Reshaping a minibinder against a Psychroflexus DUF4252 protein

The surface this binder covers is a stretch of beta strands and the helices beside them, rich in leucine and methionine and dotted with polar and charged side chains. It belongs to a DUF4252 domain-containing protein from Psychroflexus, and the binder is a 69-residue chain with three helices. All structures and binding effects here are model predictions, so experiments might tell a different story.

Target sequence: MKYLFTTLCLMILVSCSNKQSLQEYLISKDKDANFKTMSVATDLLVPNIEELSTEEQATLKKIKSINVAAMPTDSVNQVAYEKETRQVETILENSTYQTLMKMNADDKGMNLLYIGNDIKIDEVVFYGKSKETGMLVARLNSRDLKPNDLAKLLSMADKLDMSQIENFSENFK

Starting binder: QLAKAALFFKKLAKIFKKISETVKEKLKKADEDEGGSGASLKKLFKEAMNDEDVQELIDEFKNDDGEDQ

A model of the two together, with the target as the first chain:
């Protein structure tokens, strides 16, 4: 019995995965000179929140955080581009991610993924890449988000203050 | 140039916005048909991908590099 317990403990230690979460990946890029990172302030996402319906306001409150990391690429940083896209894609190959949409053509791609099931969504990920322009990954962390809520969030883009995202994209100029 | 990255992601945002509008429209129809269960998100995106306007945007995305002179 004593040796069985010890053997079980060793198997648990060997099973310790070195899987980097997407959240850990994004945090690690705050100090990376190749990256521009942004945390979207959810309370500033809609400047006129009172103009939204009660249902729309309730849906927005389900967002816990939105974090974005982007790496523009050019002739100088192609090695970094290949490394970072491989790392993100490895993270997103985890079986917890389910694909909503995937478009790939050569070295261009766009993926929309989520963590969750038919009842609850915990995380939504947008991942875009192009060998000539760079990569962007955005992670939306949520609480009690239902699939219908996600569709509503996605359709509310016209009512969102995109100034935070526009300012972020202009930093690539 | 660095501006290329900004333009690429703006084009992606336009495509995503169109797909999201299509998904929203199909969500409304699904709620009307069954009155509350709501369609699965995967099914809504699958149906949106069959939309002719969405397919046109996808084709533009795949061919964007080869068409500009």
């Amino acid at each position: 019995m004593k040796y069985l317990f010890t053997t079980l403990c060793l198997m648990i230690l060997v099973s310790c995965s070195n899987k980097q979460s997407l959240q850990e990946y994004l945090i690690s890029k705050d100090k990376d000179a190749n990256f521009k990172t942004m945390s979207v302030a959810t309370d500033l996402l809609v400047p006129n929140i009172e103009e939204l319906s009660t249902e729309e306001q309730a849906t927005l409150k389900k967002i816990k955080s939105i974090n974005v990391a982007a790496m523009p690429t050019d002739s100088v940083n192609q090695v970094a581009y290949e490394k970072e896209t491989r790392q993100v894609e490895t993270i997103l190959e985890n079986s917890t991610y389910q694909t909503l949409m995937k478009m790939n053509a050569d070295d261009k791609g766009m993926n929309l993924l989520y963590i969750g099931n038919d009842i609850k969504i915990d995380e939504v990920v947008f991942y875009g890449k192009s060998k000539e322009t760079g990569m962007l990954v955005a992670r939306l962390n949520s609480r009690d988000l239902k699939p219908n809520d996600l569709a509503k969030l996605l359709s509310m883009a016209d009512k969102l203050d995109m100034s935070q995202i526009e300012n972020f994209s202009e930093n690539f100029k | 140039q660095l501006a290329k990255a900004a333009l690429f992601f703006k084009k992606l945002a336009k495509i995503f916005k169109k797909i999201s509008e299509t998904v929203k429209e199909k969500l409304k129809k699904a709620d009307e048909d069954e009155g509350g269960s709501g369609a699965s998100l995967k099914k809504l995106f699958k149906e949106a991908m069959n939309d002719e306007d969405v397919q046109e945007l996808i084709d533009e995305f795949k061919n964007d590099d080869g068409e500009d002179q």

Each round makes one replacement in the incumbent, the best binder so far, and compares the two.

Round 1. K17->R, in the binder's first helix, makes no appreciable difference in silico. Lysine forms a salt bridge with target D158, whereas arginine keeps the positive charge but only rests against that aspartate. The bridge seems dispensable, and the starting design remains the incumbent.

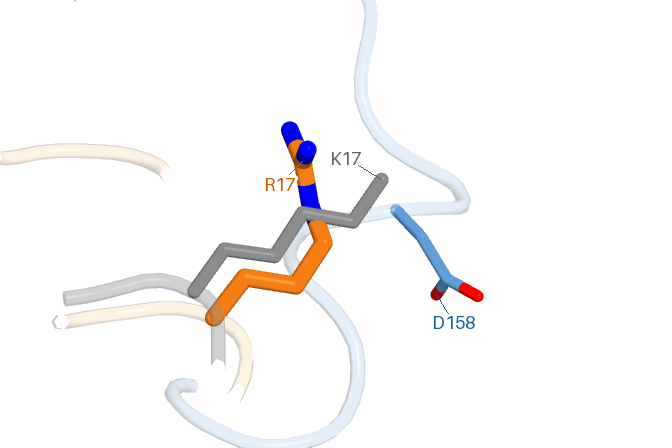
K17->R beside target D158, with the old side chain in gray, the new one in orange and target residues in blue. The close-ups each come from a single predicted structure, whose polar contacts are dashed; the description keeps to bonds found in a majority of the models.

Round 2. A39->K, in the second helix, is predicted to be harmless but no help. Alanine grazes target N148, and lysine finds no steady partner. Contacts appear elsewhere, between binder I15 and target M103 and between binder D64 and target K108, without improving the result. Alanine stays.

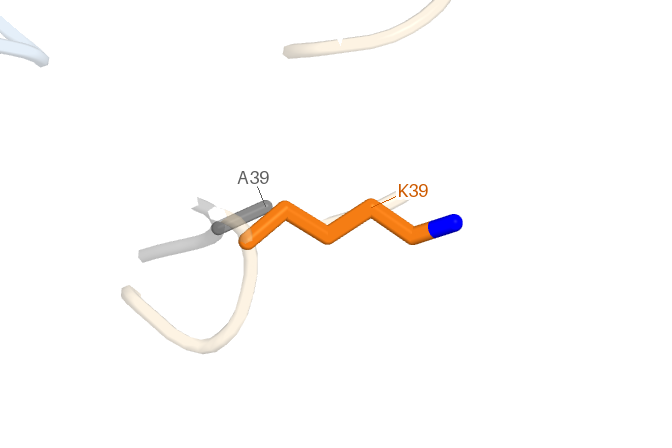
A39->K, with no target residue near enough to draw.

Round 3. With V23->A, predicted binding is about the same. This first-helix valine only brushes target A151, and the shorter alanine loses steady contact. There is apparently little to give up here, and the incumbent stands.

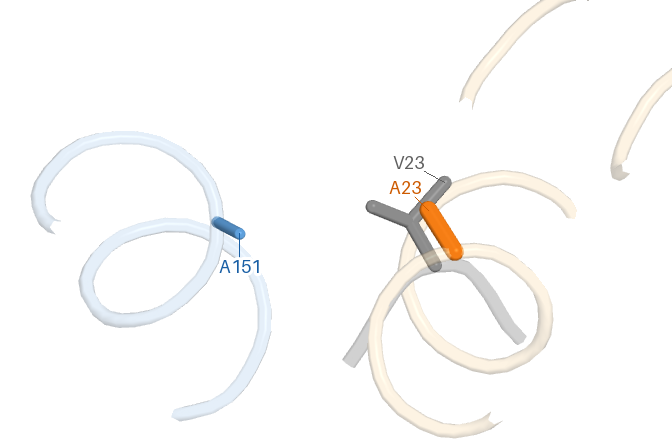
V23->A near target A151.

Round 4. F45->E underperforms in silico and is dropped. From the second helix, phenylalanine lies against target L100, L112 and L154, while the glutamate variant cannot be placed on the target with confidence. A likely reason is that a carboxylate among leucines gives up its surrounding water and finds no polar partner in return.

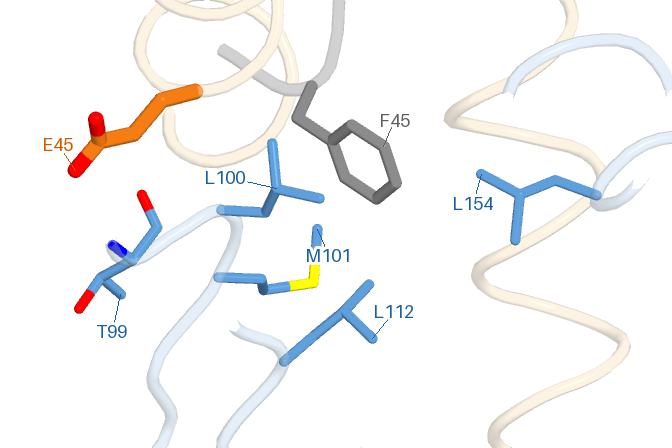
F45->E with target T99, L100, M101, L112 and L154.

Round 5. The predicted effect of I19->L is neutral. Both hydrophobic side chains reach target M101 from the first helix, so the position of the branch seems unimportant. Binder A5 loses touch with target T133 at no evident cost, and isoleucine is retained.

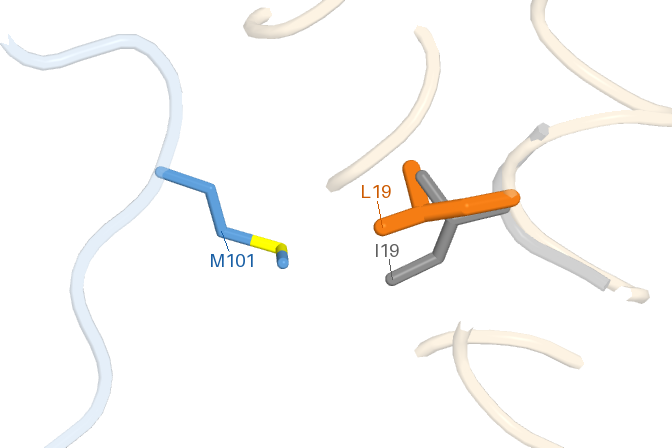
I19->L against target M101.

Round 6. G38->I is predicted to bind far more tightly and becomes the incumbent. Glycine, in the second helix, hardly reaches target N148. Isoleucine nestles against target Y114, N117, D118, I121 and P147, and its backbone hydrogen-bonds to D118. Nearby, binder L41 picks up target A151, while binder K42 loses a hydrogen bond to target Q98. The gain probably comes from burying a branched hydrocarbon in a partly hydrophobic nook that glycine leaves empty.

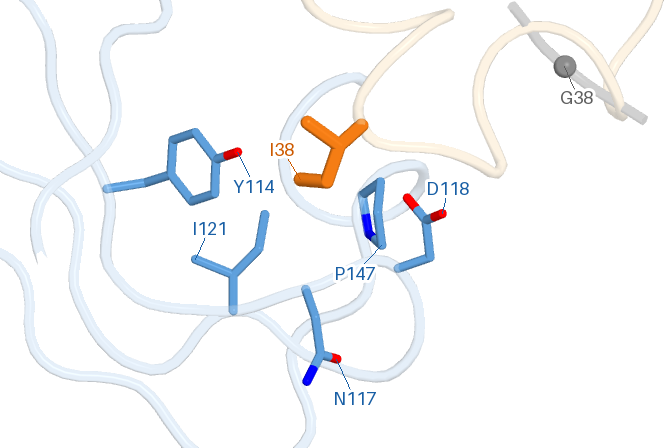
G38->I with target Y114, N117, D118, I121 and P147, the earlier binder superimposed on the new pose.

Round 7. K62->T, in the third helix, is predicted to be harmful, so lysine stays. Both residues touch target M103 and A105. Farther off, binder I38 loses target N117 and rearranges its hydrogen bond to target D118, while binder K42 gains one to target Y114. These contacts do not clearly explain the decline, though threonine is generally less comfortable in a helix than lysine.

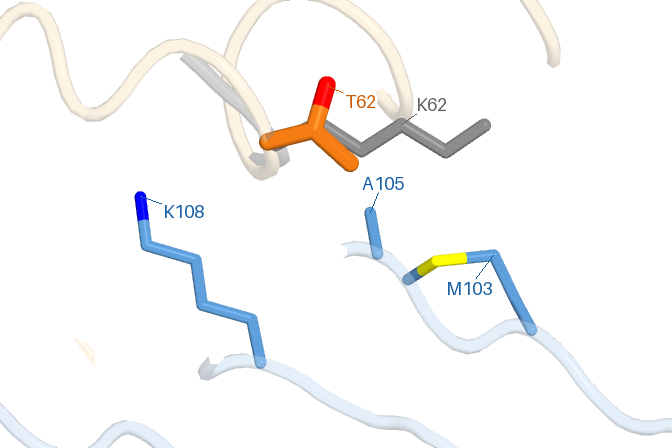
K62->T with target M103, A105 and K108.

Round 8. L27->F performs about as well as the incumbent in silico and is not kept. The first-helix leucine rests on target A151, and the larger ring also reaches target N148 and K152. Those added neighbors are polar, which may be why more contact brings no benefit.

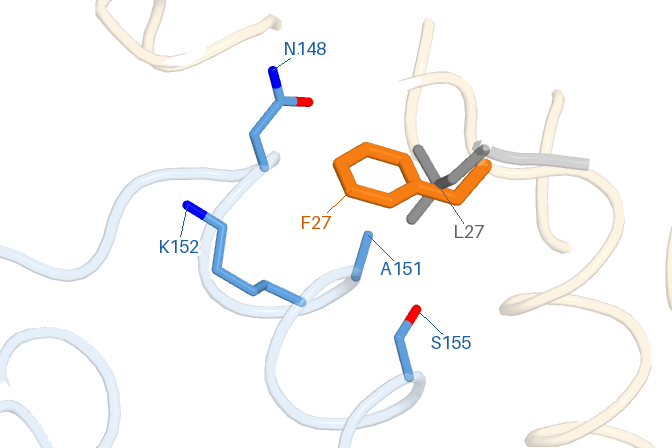
L27->F with target N148, A151, K152 and S155.

Round 9. G36->N, in the loop after the first helix, leaves predicted binding essentially unchanged. Glycine skims target D118, P147 and N148, and asparagine skims only the last two, without a hydrogen bond from its amide. A new hydrogen bond from binder Q1 to the backbone of target T73 does not tip the balance, and glycine remains.

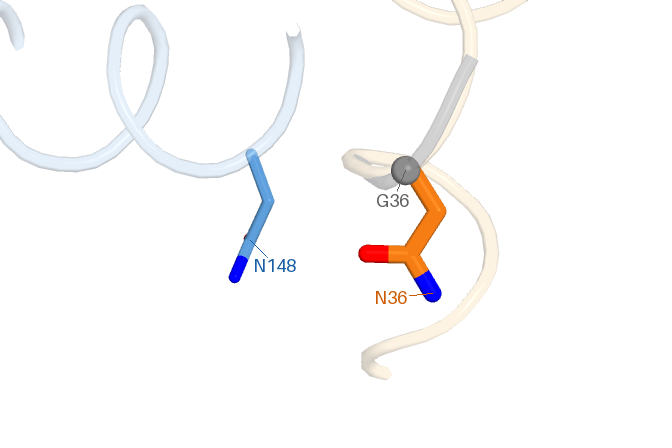
G36->N near target N148.

Round 10. L41->G is predicted to bind far more weakly and is discarded. The second-helix leucine sits against target P147, L150 and A151, and without it no reliable binding pose emerges. Glycine probably leaves a hole in this hydrophobic contact, and its flexibility may also loosen the helix carrying binder I38 and F45.

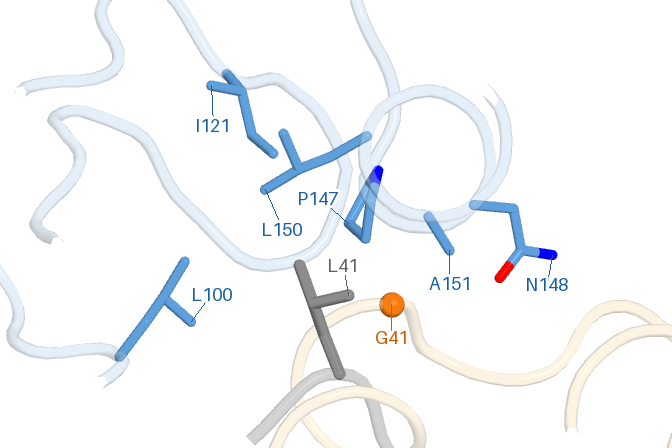
L41->G with target L100, I121, P147, N148, L150 and A151.

Round 11. For F61->Y, in the third helix, the predicted effect is negligible. Phenylalanine touches target M103, K108 and G109, with a backbone hydrogen bond to K108. Tyrosine keeps the packing on M103 and K108 but hydrogen-bonds to the backbone of target K129 instead. The trade looks even, and the incumbent holds.

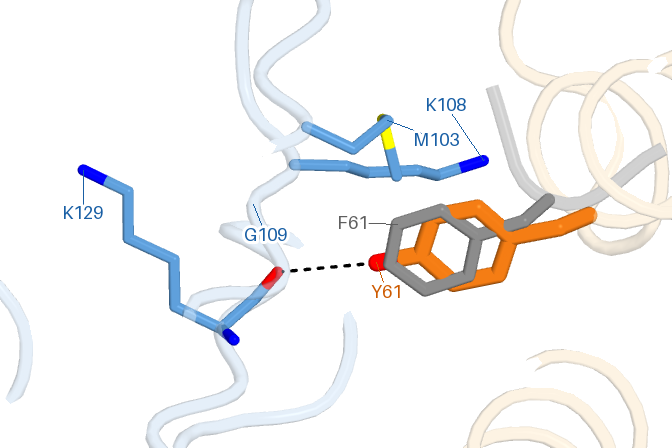
F61->Y with target M103, K108, G109 and K129.

Round 12. G35->S neither outperforms nor underperforms in silico. This loop glycine makes a backbone-to-backbone hydrogen bond with target N148, and serine also hydrogen-bonds to that residue. One polar link seems to stand in for another, so glycine carries on.

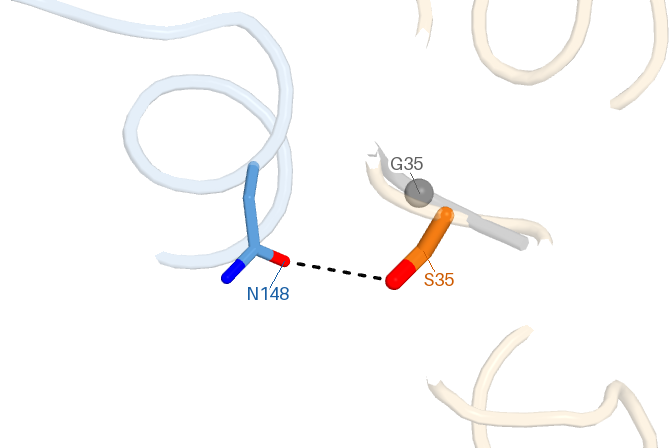
G35->S beside target N148.

Round 13. F61->L is predicted to be harmless, though it does not displace the incumbent. Leucine keeps only the packing on target K108, giving up target M103, G109 and the backbone hydrogen bond, while binder F8 also comes to touch K108. Taken with the tyrosine result, this suggests that position 61 needs neither an aromatic ring nor one particular hydrogen bond.

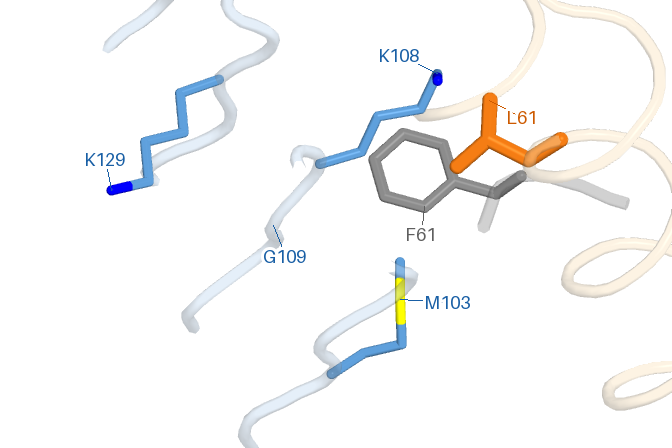
F61->L with target M103, K108, G109 and K129.

Round 14. G66->F outperforms the incumbent in silico and takes its place. In the loop following the third helix, glycine has no lasting contact with the target, whereas phenylalanine lies against target K108 and T133. Although both are polar residues, lysine's carbon chain and threonine's methyl group offer nonpolar surface, and covering it plausibly helps secure the binder's tail.

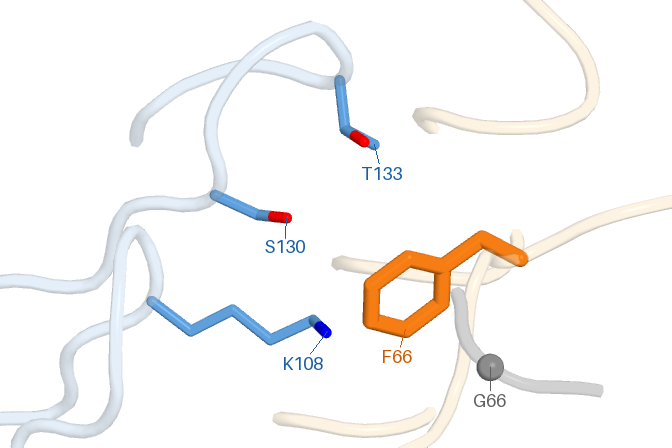
G66->F with target K108, S130 and T133, the earlier binder superimposed on the new pose.

Round 15. The predicted effect of S20->G is positive, and this variant becomes the incumbent. Serine lightly touches target L154 and A157, and glycine lightly touches target A151, L154 and S155. More changes along the rest of the first helix: binder F16 gains target M101 and M110, binder L12 trades target F126 for G128, and binder K24 loses its packing on target S155 and its salt bridge with target D158. Removing the side chain may let the helix settle into a better fit, outweighing glycine's usual cost to helix stability.

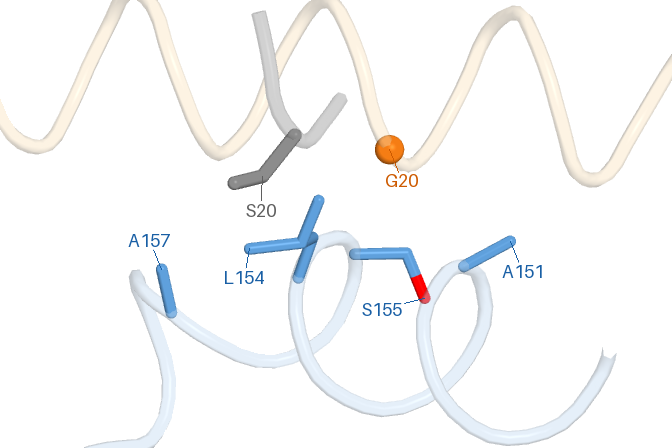
S20->G with target A151, L154, S155 and A157.

Round 16. K24->L gives no real change in predicted binding. Lysine now only grazes target A151 and S155, while leucine packs against target A151 and K152. Binder F16 also gains target L154, and binder I58 gains target M103. The extra contacts bring no clear return, and lysine is kept.

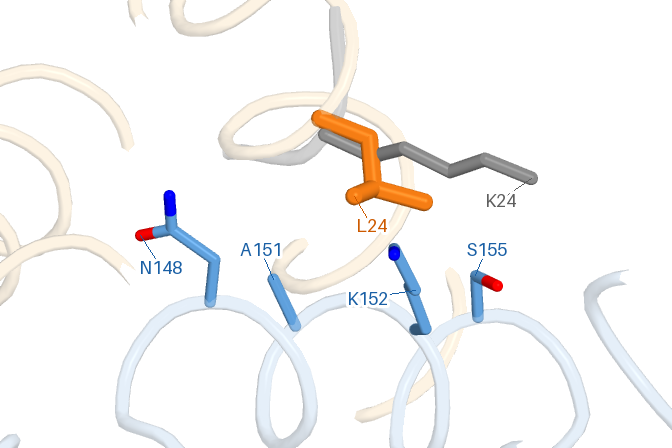
K24->L with target N148, A151, K152 and S155.

Round 17. L2->M, at the start of the first helix, matches the incumbent in silico and is left aside. Leucine touches target P72 and S169, while methionine keeps P72 and exchanges S169 for target F172. Either hydrophobic side chain seems to serve.

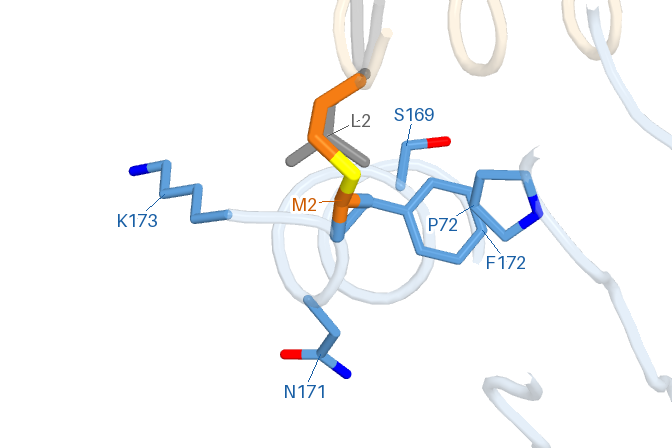
L2->M with target P72, S169, N171, F172 and K173.

The best design overall is the one from round 15, carrying G38->I, G66->F and S20->G. It far outperforms the starting binder in silico, and its interface is predicted with confidence.

Final binder: QLAKAALFFKKLAKIFKKIGETVKEKLKKADEDEGGSIASLKKLFKEAMNDEDVQELIDEFKNDDFEDQ

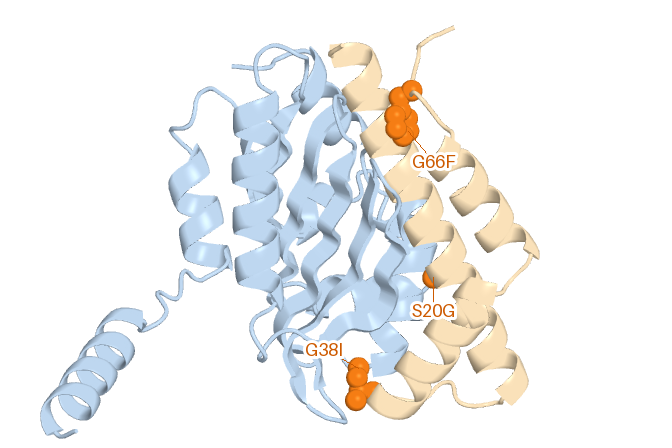
The final complex, with the target in pale blue, the binder in pale orange and side chains that differ from the start as orange spheres.

Against this target, the predictions favor a hydrophobic face on the binder's second helix: isoleucine at 38 against target Y114, I121 and P147, leucine at 41 against target P147 and L150, and phenylalanine at 45 among target L100, L112 and L154. They also favor phenylalanine at binder position 66, over target K108 and T133, and glycine over serine at 20. Binder F8, F9, L12 and F16 cover much of the target's strand surface, though no round tests them directly.

The replacements to avoid, by these predictions, are glycine at binder position 41, a negative charge at 45 and threonine in place of K62. Positions 2, 17, 19, 23, 24, 27, 35, 36, 39 and 61 tolerate the alternatives tried without benefiting. Extra contact alone is therefore a poor guide: added bulk is predicted to pay where a glycine leaves nonpolar target surface uncovered.